# Fitting an antibody to a DUF7683 protein

A cysteine on a strand, amid phenylalanines and acidic side chains, is the landmark of this site on a DUF7683 domain-containing protein from Vibrionaceae. The binder is an antibody Fv. All structures and outcomes here are computed predictions, plausible but untested by experiment.

Target: MFELEFFDKETEELLEERTLSALTNEDVYRIFGFHLEGNCADVDFEQLKQIESIVGGSFNREGRDVFICEVQG

Starting antibody: VH: QVQLVQSGAEVKKPGSSVKVSCKASGGYFSLFSSHWVRQAPGQGLEYLGYIKGFALTSNYNEKFKGRVTITADKSTSTAYMELSSLRSEDTAVYYCARRDERIGSDDSEYWGQGTMVTVSS VL: DVVMTQSPLSLPVTLGQPASISCRSSQSLVDSYGDTLLYWFQQRPGQSPRRLIYKGSNRDSGVPDRFSGSGSGTDFTLKISRVEAEDVGVYYCMQAVEDLLTFGQGTKLEIK

This is the structural model for those sequences.
């Protein structure tokens, strides 16, 4: 299970969390080039757009740091 | 720069419990795991366990026979370690540490000042 | 479990001379990303542990360049090129290849 976390770039305050139920381990490997294995990774602009195309919707990235994390099952 | 501040020293009786807190003054809480380590007087470092800041999943050193519980509160950027059924052997300084869990950026690690827990009758 | 064994446990050293501390792990510390998850800590008397070396050989910020880490696989070394009075303390190696961390027994460095 994967989740996006959005932090305010200046305050470092958590602004938003999004569960990515439609995202698979194969999607993550294709997008990032590695498996998360229960860890987090930075998400850049292009990676975020690829995630949006899979899960639907649009995420506000302005003024935010974006991370993806895996919940270890 | 993240600073970890732990709760104050405690004196406890055998059989009671202690709960030590560890609060960060900043940082992206979800990106770190919080680890607990203790050191008895004159002894080396002994690992207790961890909690992941994102998943809030914990794992513990088997040595403590389920006496330890590690929790966290994302909203206050605080991790907690509770040790129950205290014995005199549990007298130690208890440290928290936070380690960056991000793939490719595991450069950050922060330690608290330590919390002395004394167990005496 | 990964067992970490340090040698020596007591290390008296003359000021200005080199010191070397060995750490051996019971299994490889290389993770699936190719990183060596071996760490060195210094604990001065009365203080919290301070990380010196991360991922085998990388010095932490503010650590003097007289400290260096080396090794591979299961055998690791911390070297101090010229021991200073402020280097007195206990040194620990630690593995993070498993989620439950393991420390070596510690090496007490003393000025003789």
């Amino acid at each position: 299970m994967f989740e996006l976390e959005f932090f305010d770039k200046e305050t470092e305050e958590l602004l938003e969390e999004r569960t990515l139920s439609a995202l698979t381990n194969e999607d993550v490997y294709r997008i990032f080039g590695f498996h998360l294995e229960g860890n987090c990774a930075d998400v850049d602009f292009e990676q975020l757009k690829q995630i949006e195309s899979i899960v639907g919707g649009s995420f506000n990235r302005e003024g935010r740091d974006v991370f993806i994390c895996e919940v270890q099952g | 720069q993240v600073q970890l501040v732990q709760s104050g020293a405690e004196v406890k009786k055998p059989g009671s419990s202690v709960k030590v807190s560890c609060k960060a003054s900043g940082g992206y809480f979800s990106l770190f795991s919080s680890h607990w380590v203790r050191q008895a007087p004159g002894q080396g470092l002994e690992y207790l366990g961890y909690i992941k800041g994102f998943a809030l999943t914990s794992n513990y050193n088997e040595k403590f026979k389920g006496r330890v519980t590690i929790t966290a509160d994302k909203s206050t950027s605080t991790a907690y370690m509770e040790l129950s059924s205290l014995r005199s052997e549990d007298t130690a300084v208890y440290y928290c540490a936070r380690r960056d869990e991000r793939i490719g950026s595991d450069d950050s690690e922060y330690w608290g000042q330590g919390t002395m827990v004394t167990v005496s009758s | 479990d990964v067992v970490m064994t340090q040698s020596p446990l007591s290390l008296p050293v003359t000021l200005g001379q080199p010191a070397s501390i060995s750490c051996r792990s019971s299994q490889s510390l290389v993770d699936s990303y190719g990183d060596t998850l071996l760490y060195w800590f210094q604990q001065r008397p009365g203080q919290s542990p301070r990380r010196l070396i991360y991922k085998g050989s990388n010095r932490d910020s503010g650590v003097p360049d007289r400290f260096s880490g080396s090794g591979s696989g299961t055998d690791f070394t911390l070297k101090i090129s010229r021991v200073e009075a402020e280097d007195v303390g206990v040194y620990y190696c630690m593995q993070a290849v498993e989620d439950l961390l393991t420390f070596g027994q510690g090496t007490k460095l003393e000025i003789k």

Numbering is sequential along each chain. Antibody residues are marked heavy or light; all others, including that cysteine, C40, belong to the target. Each step modifies the baseline, the best design so far, and its substitutions carry forward only if it ranks higher.

## Step 1: light L37→M, E98→Q

Q: What comes of light L37→M in CDR-L1 and light E98→Q in CDR-L3?

A: The predicted effect is neutral. Neither position touches the target steadily before or after, which probably explains why exchanging a hydrophobic residue and removing a charge matter so little.

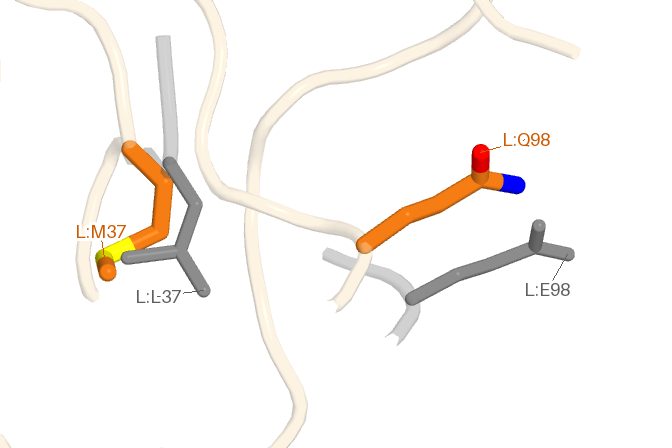
Light L37→M and E98→Q, with old side chains gray, new ones orange, and no target residue (otherwise blue) near enough to draw. In every panel, a dashed line is a polar contact in that particular model; the text counts only contacts that most of the models share.

## Step 2: heavy R102→Y, light Y33→W

Q: How do heavy R102→Y in CDR-H3 and light Y33→W in CDR-L1 fare?

A: The design ranks about level. Heavy Y102 still lies against C40 and F67 but lacks arginine's salt bridge to D42. Light W33 loses tyrosine's contact with F34 and hydrogen bond to the H35 backbone. The contacts do not explain why these losses are tolerated.

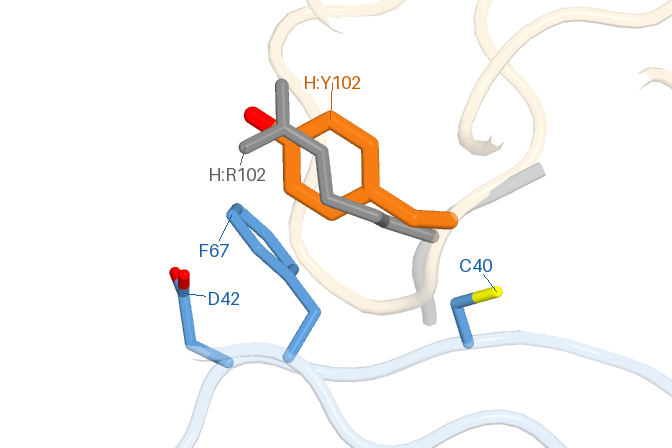
Heavy R102→Y beside target C40, D42 and F67.

## Step 3: heavy F54→H, I103→V

Q: What follows from heavy F54→H in CDR-H2 and heavy I103→V in CDR-H3?

A: The pair is predicted to stabilize the complex and enters the baseline. Heavy F54 rests on E3, E5, C69 and V71; histidine instead meets C40 and C69 and hydrogen-bonds to the G38 and E70 backbones. Its ring nitrogens plausibly satisfy polar groups that phenylalanine cannot.

Heavy V103 gives up N39 but keeps F34, L36 and a backbone hydrogen bond with C40. Heavy E101 gains its own backbone bond with C40, heavy S30 reaches F7, and light Y33 reaches E37. Neither substitution can be credited alone.

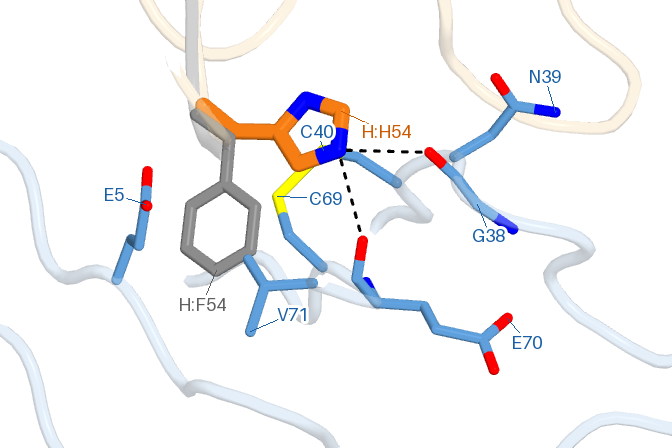
Heavy F54→H among target G38, C40, C69 and E70.

## Step 4: heavy S30→R, S105→G

Q: What do heavy S30→R in CDR-H1 and heavy S105→G in CDR-H3 do?

A: They are expected to make little difference. Arginine trades serine's E5 hydrogen bond and F7 contact for salt bridges with E5 and E17, while heavy 105 has no lasting contact either way. Losses may offset the new bridges: framework residue heavy K74 releases E17, and heavy E101 releases C40.

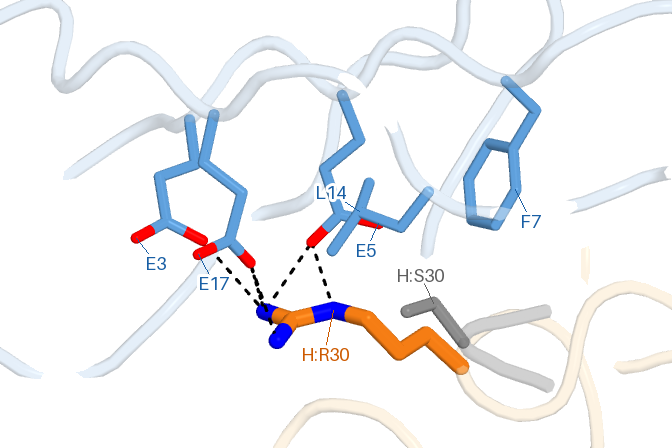
Heavy S30→R near target E5, F7 and E17.

## Step 5: heavy S30→R, H54→F

Q: What if heavy S30→R accompanies heavy H54→F?

A: The design ranks lower. Phenylalanine returns to E5, C69 and V71, forfeiting both of histidine's hydrogen bonds, and arginine now merely leans on L14. Comparison with step 4 points toward the lost histidine, although heavy 105 also differs.

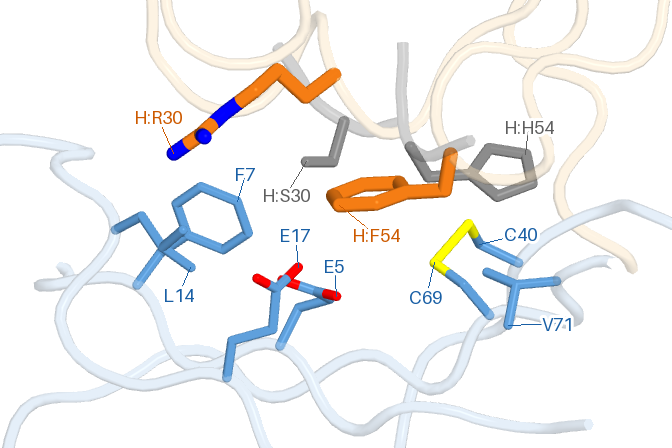
Heavy H54→F and S30→R with target E5, L14, C69 and V71.

## Step 6: heavy E101→Q, S105→G

Q: How do heavy E101→Q and S105→G, both in CDR-H3, compare with the baseline?

A: The predicted effect is positive, and both are kept. The contacts offer no clear reason: glutamine only grazes N39 and C40, without glutamate's backbone bond, and heavy G105 has no steady partner. Removing a negative charge near an acidic target may help, or glycine may ease the loop's turn.

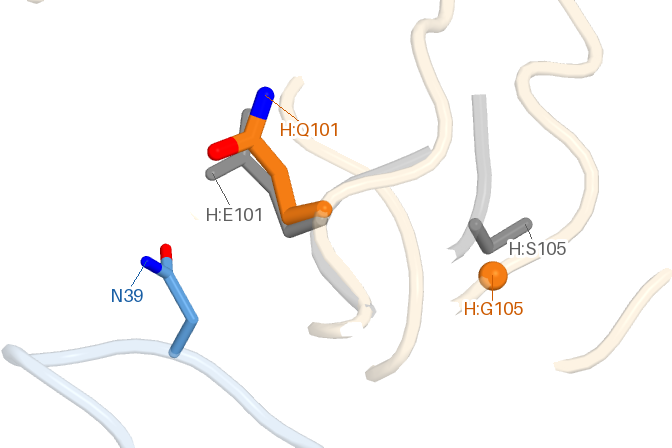
Heavy E101→Q and S105→G with target N39.

## Step 7: heavy Q101→V, light G56→V

Q: What happens with heavy Q101→V and, in CDR-L2, light G56→V?

A: The design ranks higher and becomes the baseline. Heavy V101 settles against N39 and C40, suggesting that a compact, branched side chain fits where glutamine only brushes. Heavy K52 gains a hydrogen bond to N39, which heavy H54 now also touches, while heavy V103 leaves L36. Light 56 has no steady contact before or after, but could contribute indirectly.

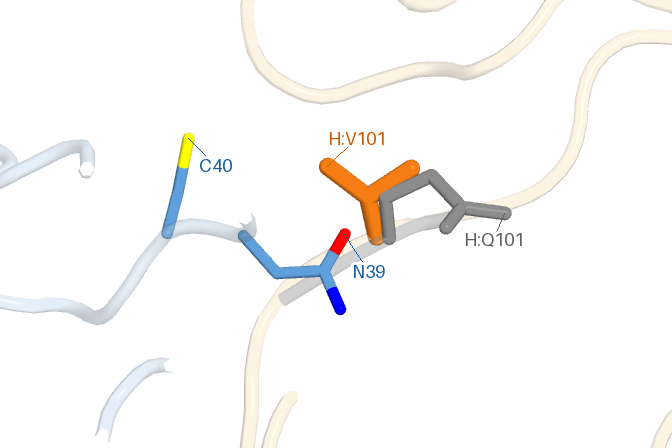
Heavy Q101→V beside target N39 and C40.

## Step 8: heavy G26→N, Y28→L

Q: What is the effect of heavy G26→N and Y28→L in CDR-H1?

A: They are expected to hurt. Heavy Y28 spans F7, E12, D65 and F67 and hydrogen-bonds to D65, whereas leucine reaches only F7 and E12. Asparagine adds a hydrogen bond to E12, but heavy G27 loses its own. Tyrosine's broad ring and hydroxyl are probably missed.

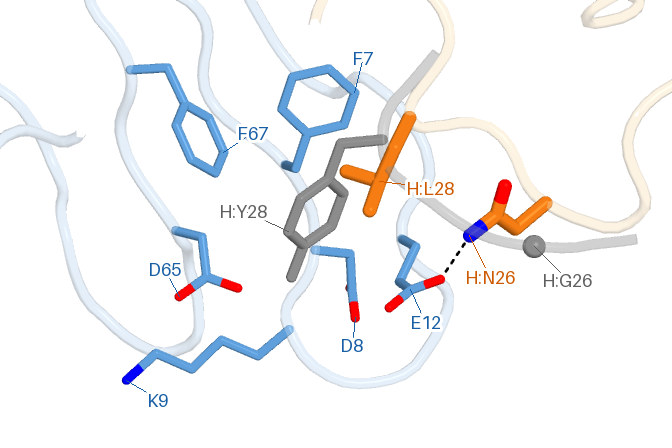
Heavy Y28→L and G26→N with target F7, E12, D65 and F67.

## Step 9: heavy Y28→K, V101→M

Q: Where do heavy Y28→K and V101→M place the design?

A: It ranks lower. Lysine runs along F7 and F67 and forms salt bridges with E12 and D65, yet may replace an aromatic ring poorly. Methionine only skims valine's partners, N39 and C40, and hydrogen bonds from heavy K52 to N39 and heavy H54 to G38 disappear. Either substitution could be responsible.

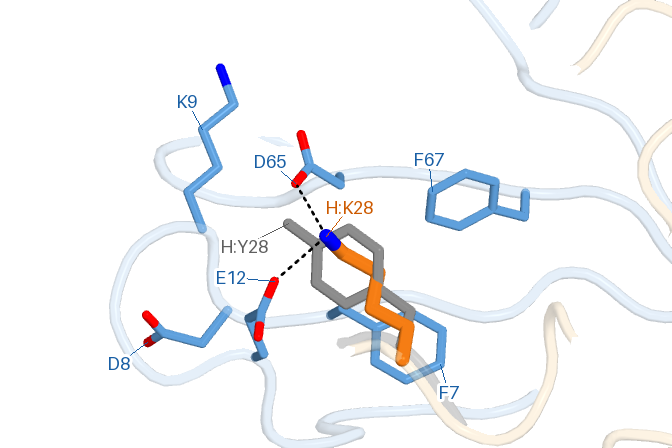
Heavy Y28→K among target F7, E12, D65 and F67.

## Step 10: heavy G27→D, S30→L

Q: What results from heavy G27→D and S30→L in CDR-H1?

A: They are predicted to destabilize the complex greatly. Aspartate loses glycine's backbone hydrogen bond to E12 and hardly reaches F7. Leucine touches F7 and L14 but cannot make serine's bond to E5. Lost hydrogen bonds and added negative charge near glutamates probably combine.

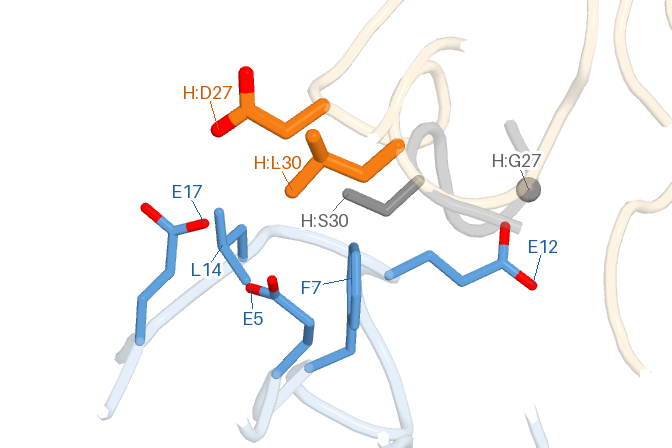
Heavy S30→L and G27→D with target E5, F7, E12 and L14.

## Step 11: heavy G27→Y, L31→V

Q: How do heavy G27→Y and L31→V, in the same loop, fare?

A: The predicted effect is negative. Tyrosine preserves the backbone bond to E12, and valine adds F7 to leucine's partners, C40 and F67. These contacts do not explain the decline, though heavy S30 leaving F7 and heavy V101 leaving C40 suggest a shifted fit.

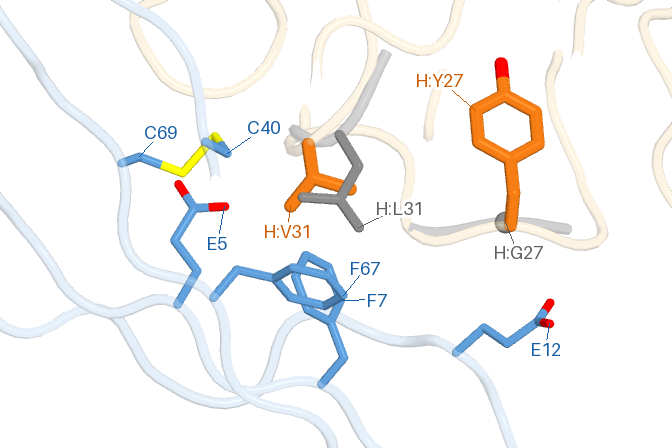
Heavy L31→V and G27→Y with target F7, E12, C40 and F67.

## Step 12: heavy Y28→N, H54→L

Q: What comes of heavy Y28→N with heavy H54→L?

A: The design ranks far lower. Its placement on the target is too uncertain to describe new contacts. Presumably asparagine is too small to cover F7 and F67 as tyrosine does, while leucine's side chain cannot reproduce histidine's hydrogen bonds.

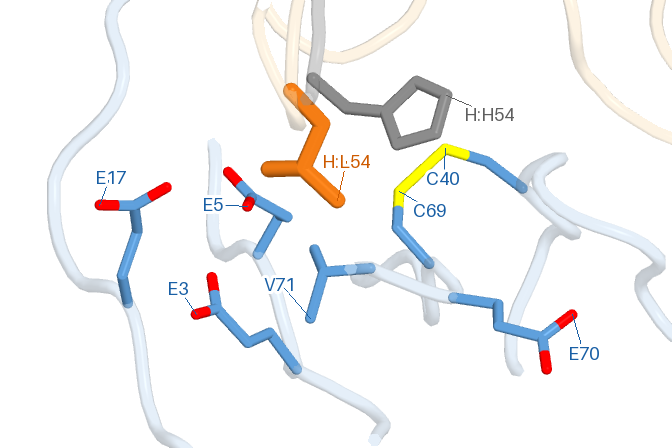
Heavy H54→L with target C40, C69, E70 and V71.

## Step 13: heavy H54→S, V103→F

Q: What do heavy H54→S and V103→F do together?

A: The pair is expected to hurt. Serine retains histidine's G38 bond and C69 contact but loses N39, C40 and E70. Phenylalanine keeps valine's contacts and spreads over H35, L36 and E37. That wider coverage may fail to repay the loss of histidine, or the bulk may itself disturb the fit.

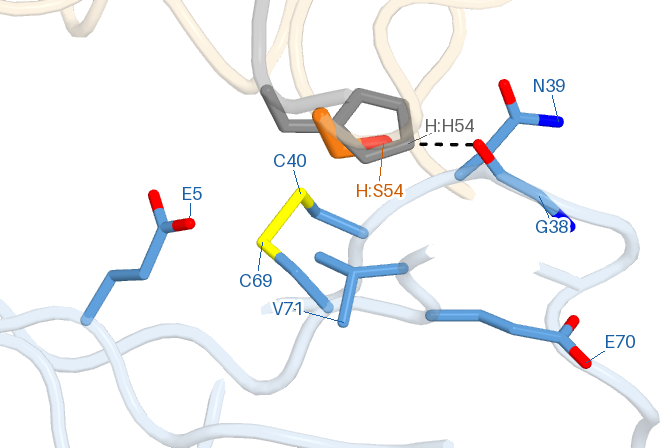
Heavy H54→S near target G38, N39, C69 and E70.

## Step 14: heavy S30→D, V101→I

Q: What follows from heavy S30→D and V101→I?

A: They are predicted to destabilize the complex. Isoleucine touches N39 and C40 just as valine does. Aspartate replaces serine's hydrogen bond with a negative charge close to E5 and E17, and heavy K74 loses its E17 salt bridge. Repulsion is the likeliest explanation.

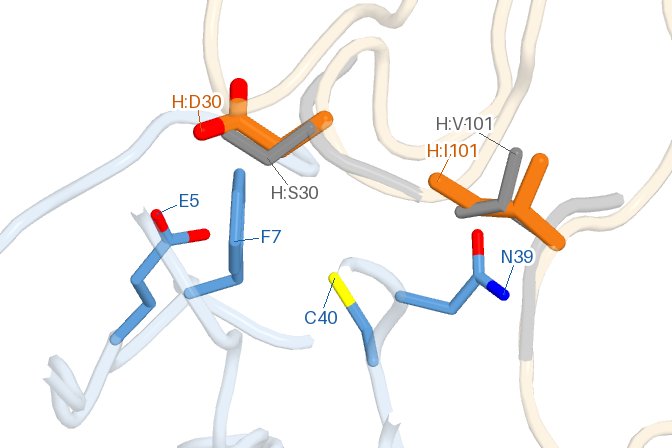
Heavy S30→D and V101→I with target E5, F7, N39 and C40.

## Step 15: heavy G27→R, V103→Y

Q: How does a design with heavy G27→R and V103→Y rank?

A: It ranks lower. Arginine still bonds to E12 through its backbone and adds a salt bridge, while tyrosine retains valine's F34 contact and C40 backbone bond. The contacts leave this result unexplained; larger side chains may strain the loops.

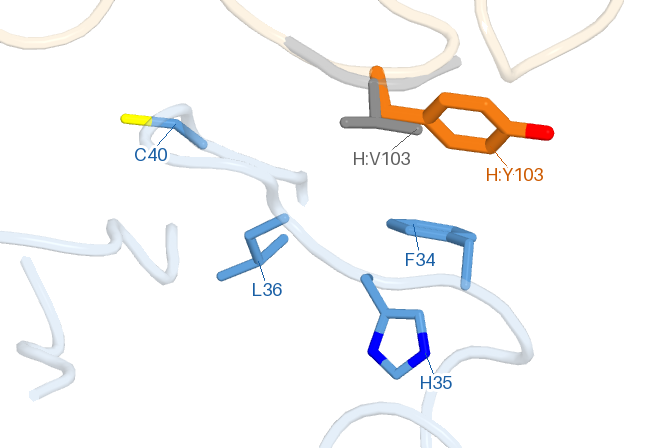
Heavy V103→Y beside target F34, H35, L36 and C40.

## Step 16: heavy Y28→K, V103→A

Q: What if heavy Y28→K is paired with heavy V103→A?

A: The predicted effect is strongly negative. Lysine repeats its step 9 contacts, and heavy S30 leaves F7. Alanine keeps the C40 backbone bond and still touches F34, but offers less hydrophobic surface than valine, which may compound the loss of tyrosine.

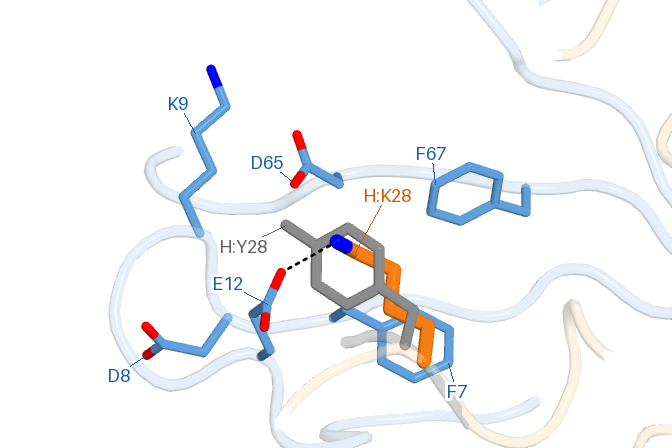
Heavy Y28→K near target F7, E12, D65 and F67.

## Step 17: heavy S30→G, V103→P

Q: What happens with heavy S30→G and V103→P?

A: They are expected to hurt badly. Glycine lacks the hydroxyl that bonds to E5 and only grazes the target. Proline touches F34 and N39, but the C40 backbone bond disappears, consistent with proline having no amide hydrogen. Both losses probably matter.

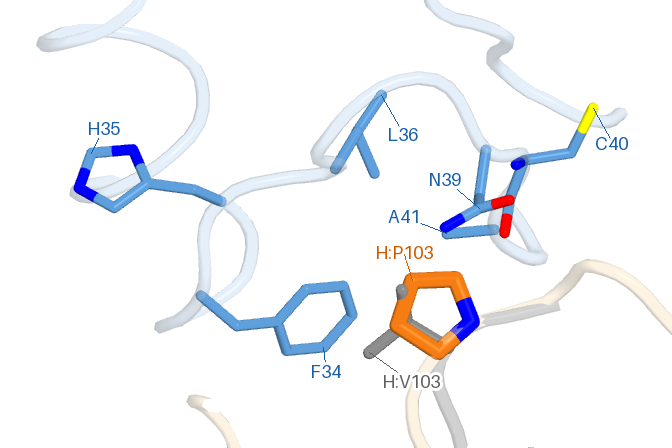
Heavy V103→P beside target F34, N39 and C40.

## The resulting design

The best design comes from step 7 and carries heavy F54→H, E101→V, I103→V and S105→G, plus light G56→V. It ranks far higher than the start, and its predicted interface is moderately confident.

Final antibody: VH: QVQLVQSGAEVKKPGSSVKVSCKASGGYFSLFSSHWVRQAPGQGLEYLGYIKGHALTSNYNEKFKGRVTITADKSTSTAYMELSSLRSEDTAVYYCARRDVRVGGDDSEYWGQGTMVTVSS VL: DVVMTQSPLSLPVTLGQPASISCRSSQSLVDSYGDTLLYWFQQRPGQSPRRLIYKVSNRDSGVPDRFSGSGSGTDFTLKISRVEAEDVGVYYCMQAVEDLLTFGQGTKLEIK

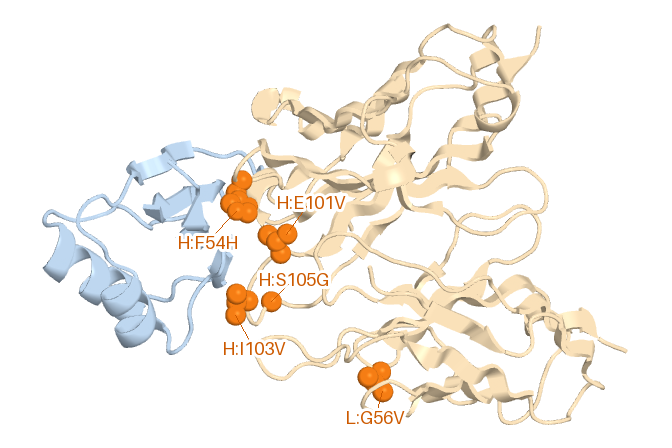
The final complex, with the target pale blue, the antibody pale orange and substituted side chains as orange spheres.

## What this target wants

Around C40, the predictions favor compact side chains and hydrogen bonds to the target's backbone. They prefer histidine at heavy 54 to link G38 and E70, valine at heavy 101 against N39 and C40, and valine at heavy 103 to touch F34 while its backbone pairs with C40.

Toward F7 and F67, they favor tyrosine at heavy 28, whose hydroxyl reaches D65, supported by heavy G27, the small hydrogen-bond donor heavy S30 and hydrophobic heavy L31. Heavy K52 and K74 add polar links to N39 and E17. Heavy R102 and light Y33 also contact the target, but tolerate the joint replacement tried.

Because substitutions come in pairs, individual preferences remain inferences. The predictions disfavor acidic residues at heavy 27 or 30, removing the tyrosine at heavy 28 or histidine at heavy 54, and placing proline, alanine or large aromatics at heavy 103. Extra salt bridges do not yield a higher rank in any step, so on this acidic surface a close fit appears to count for more than added positive charge.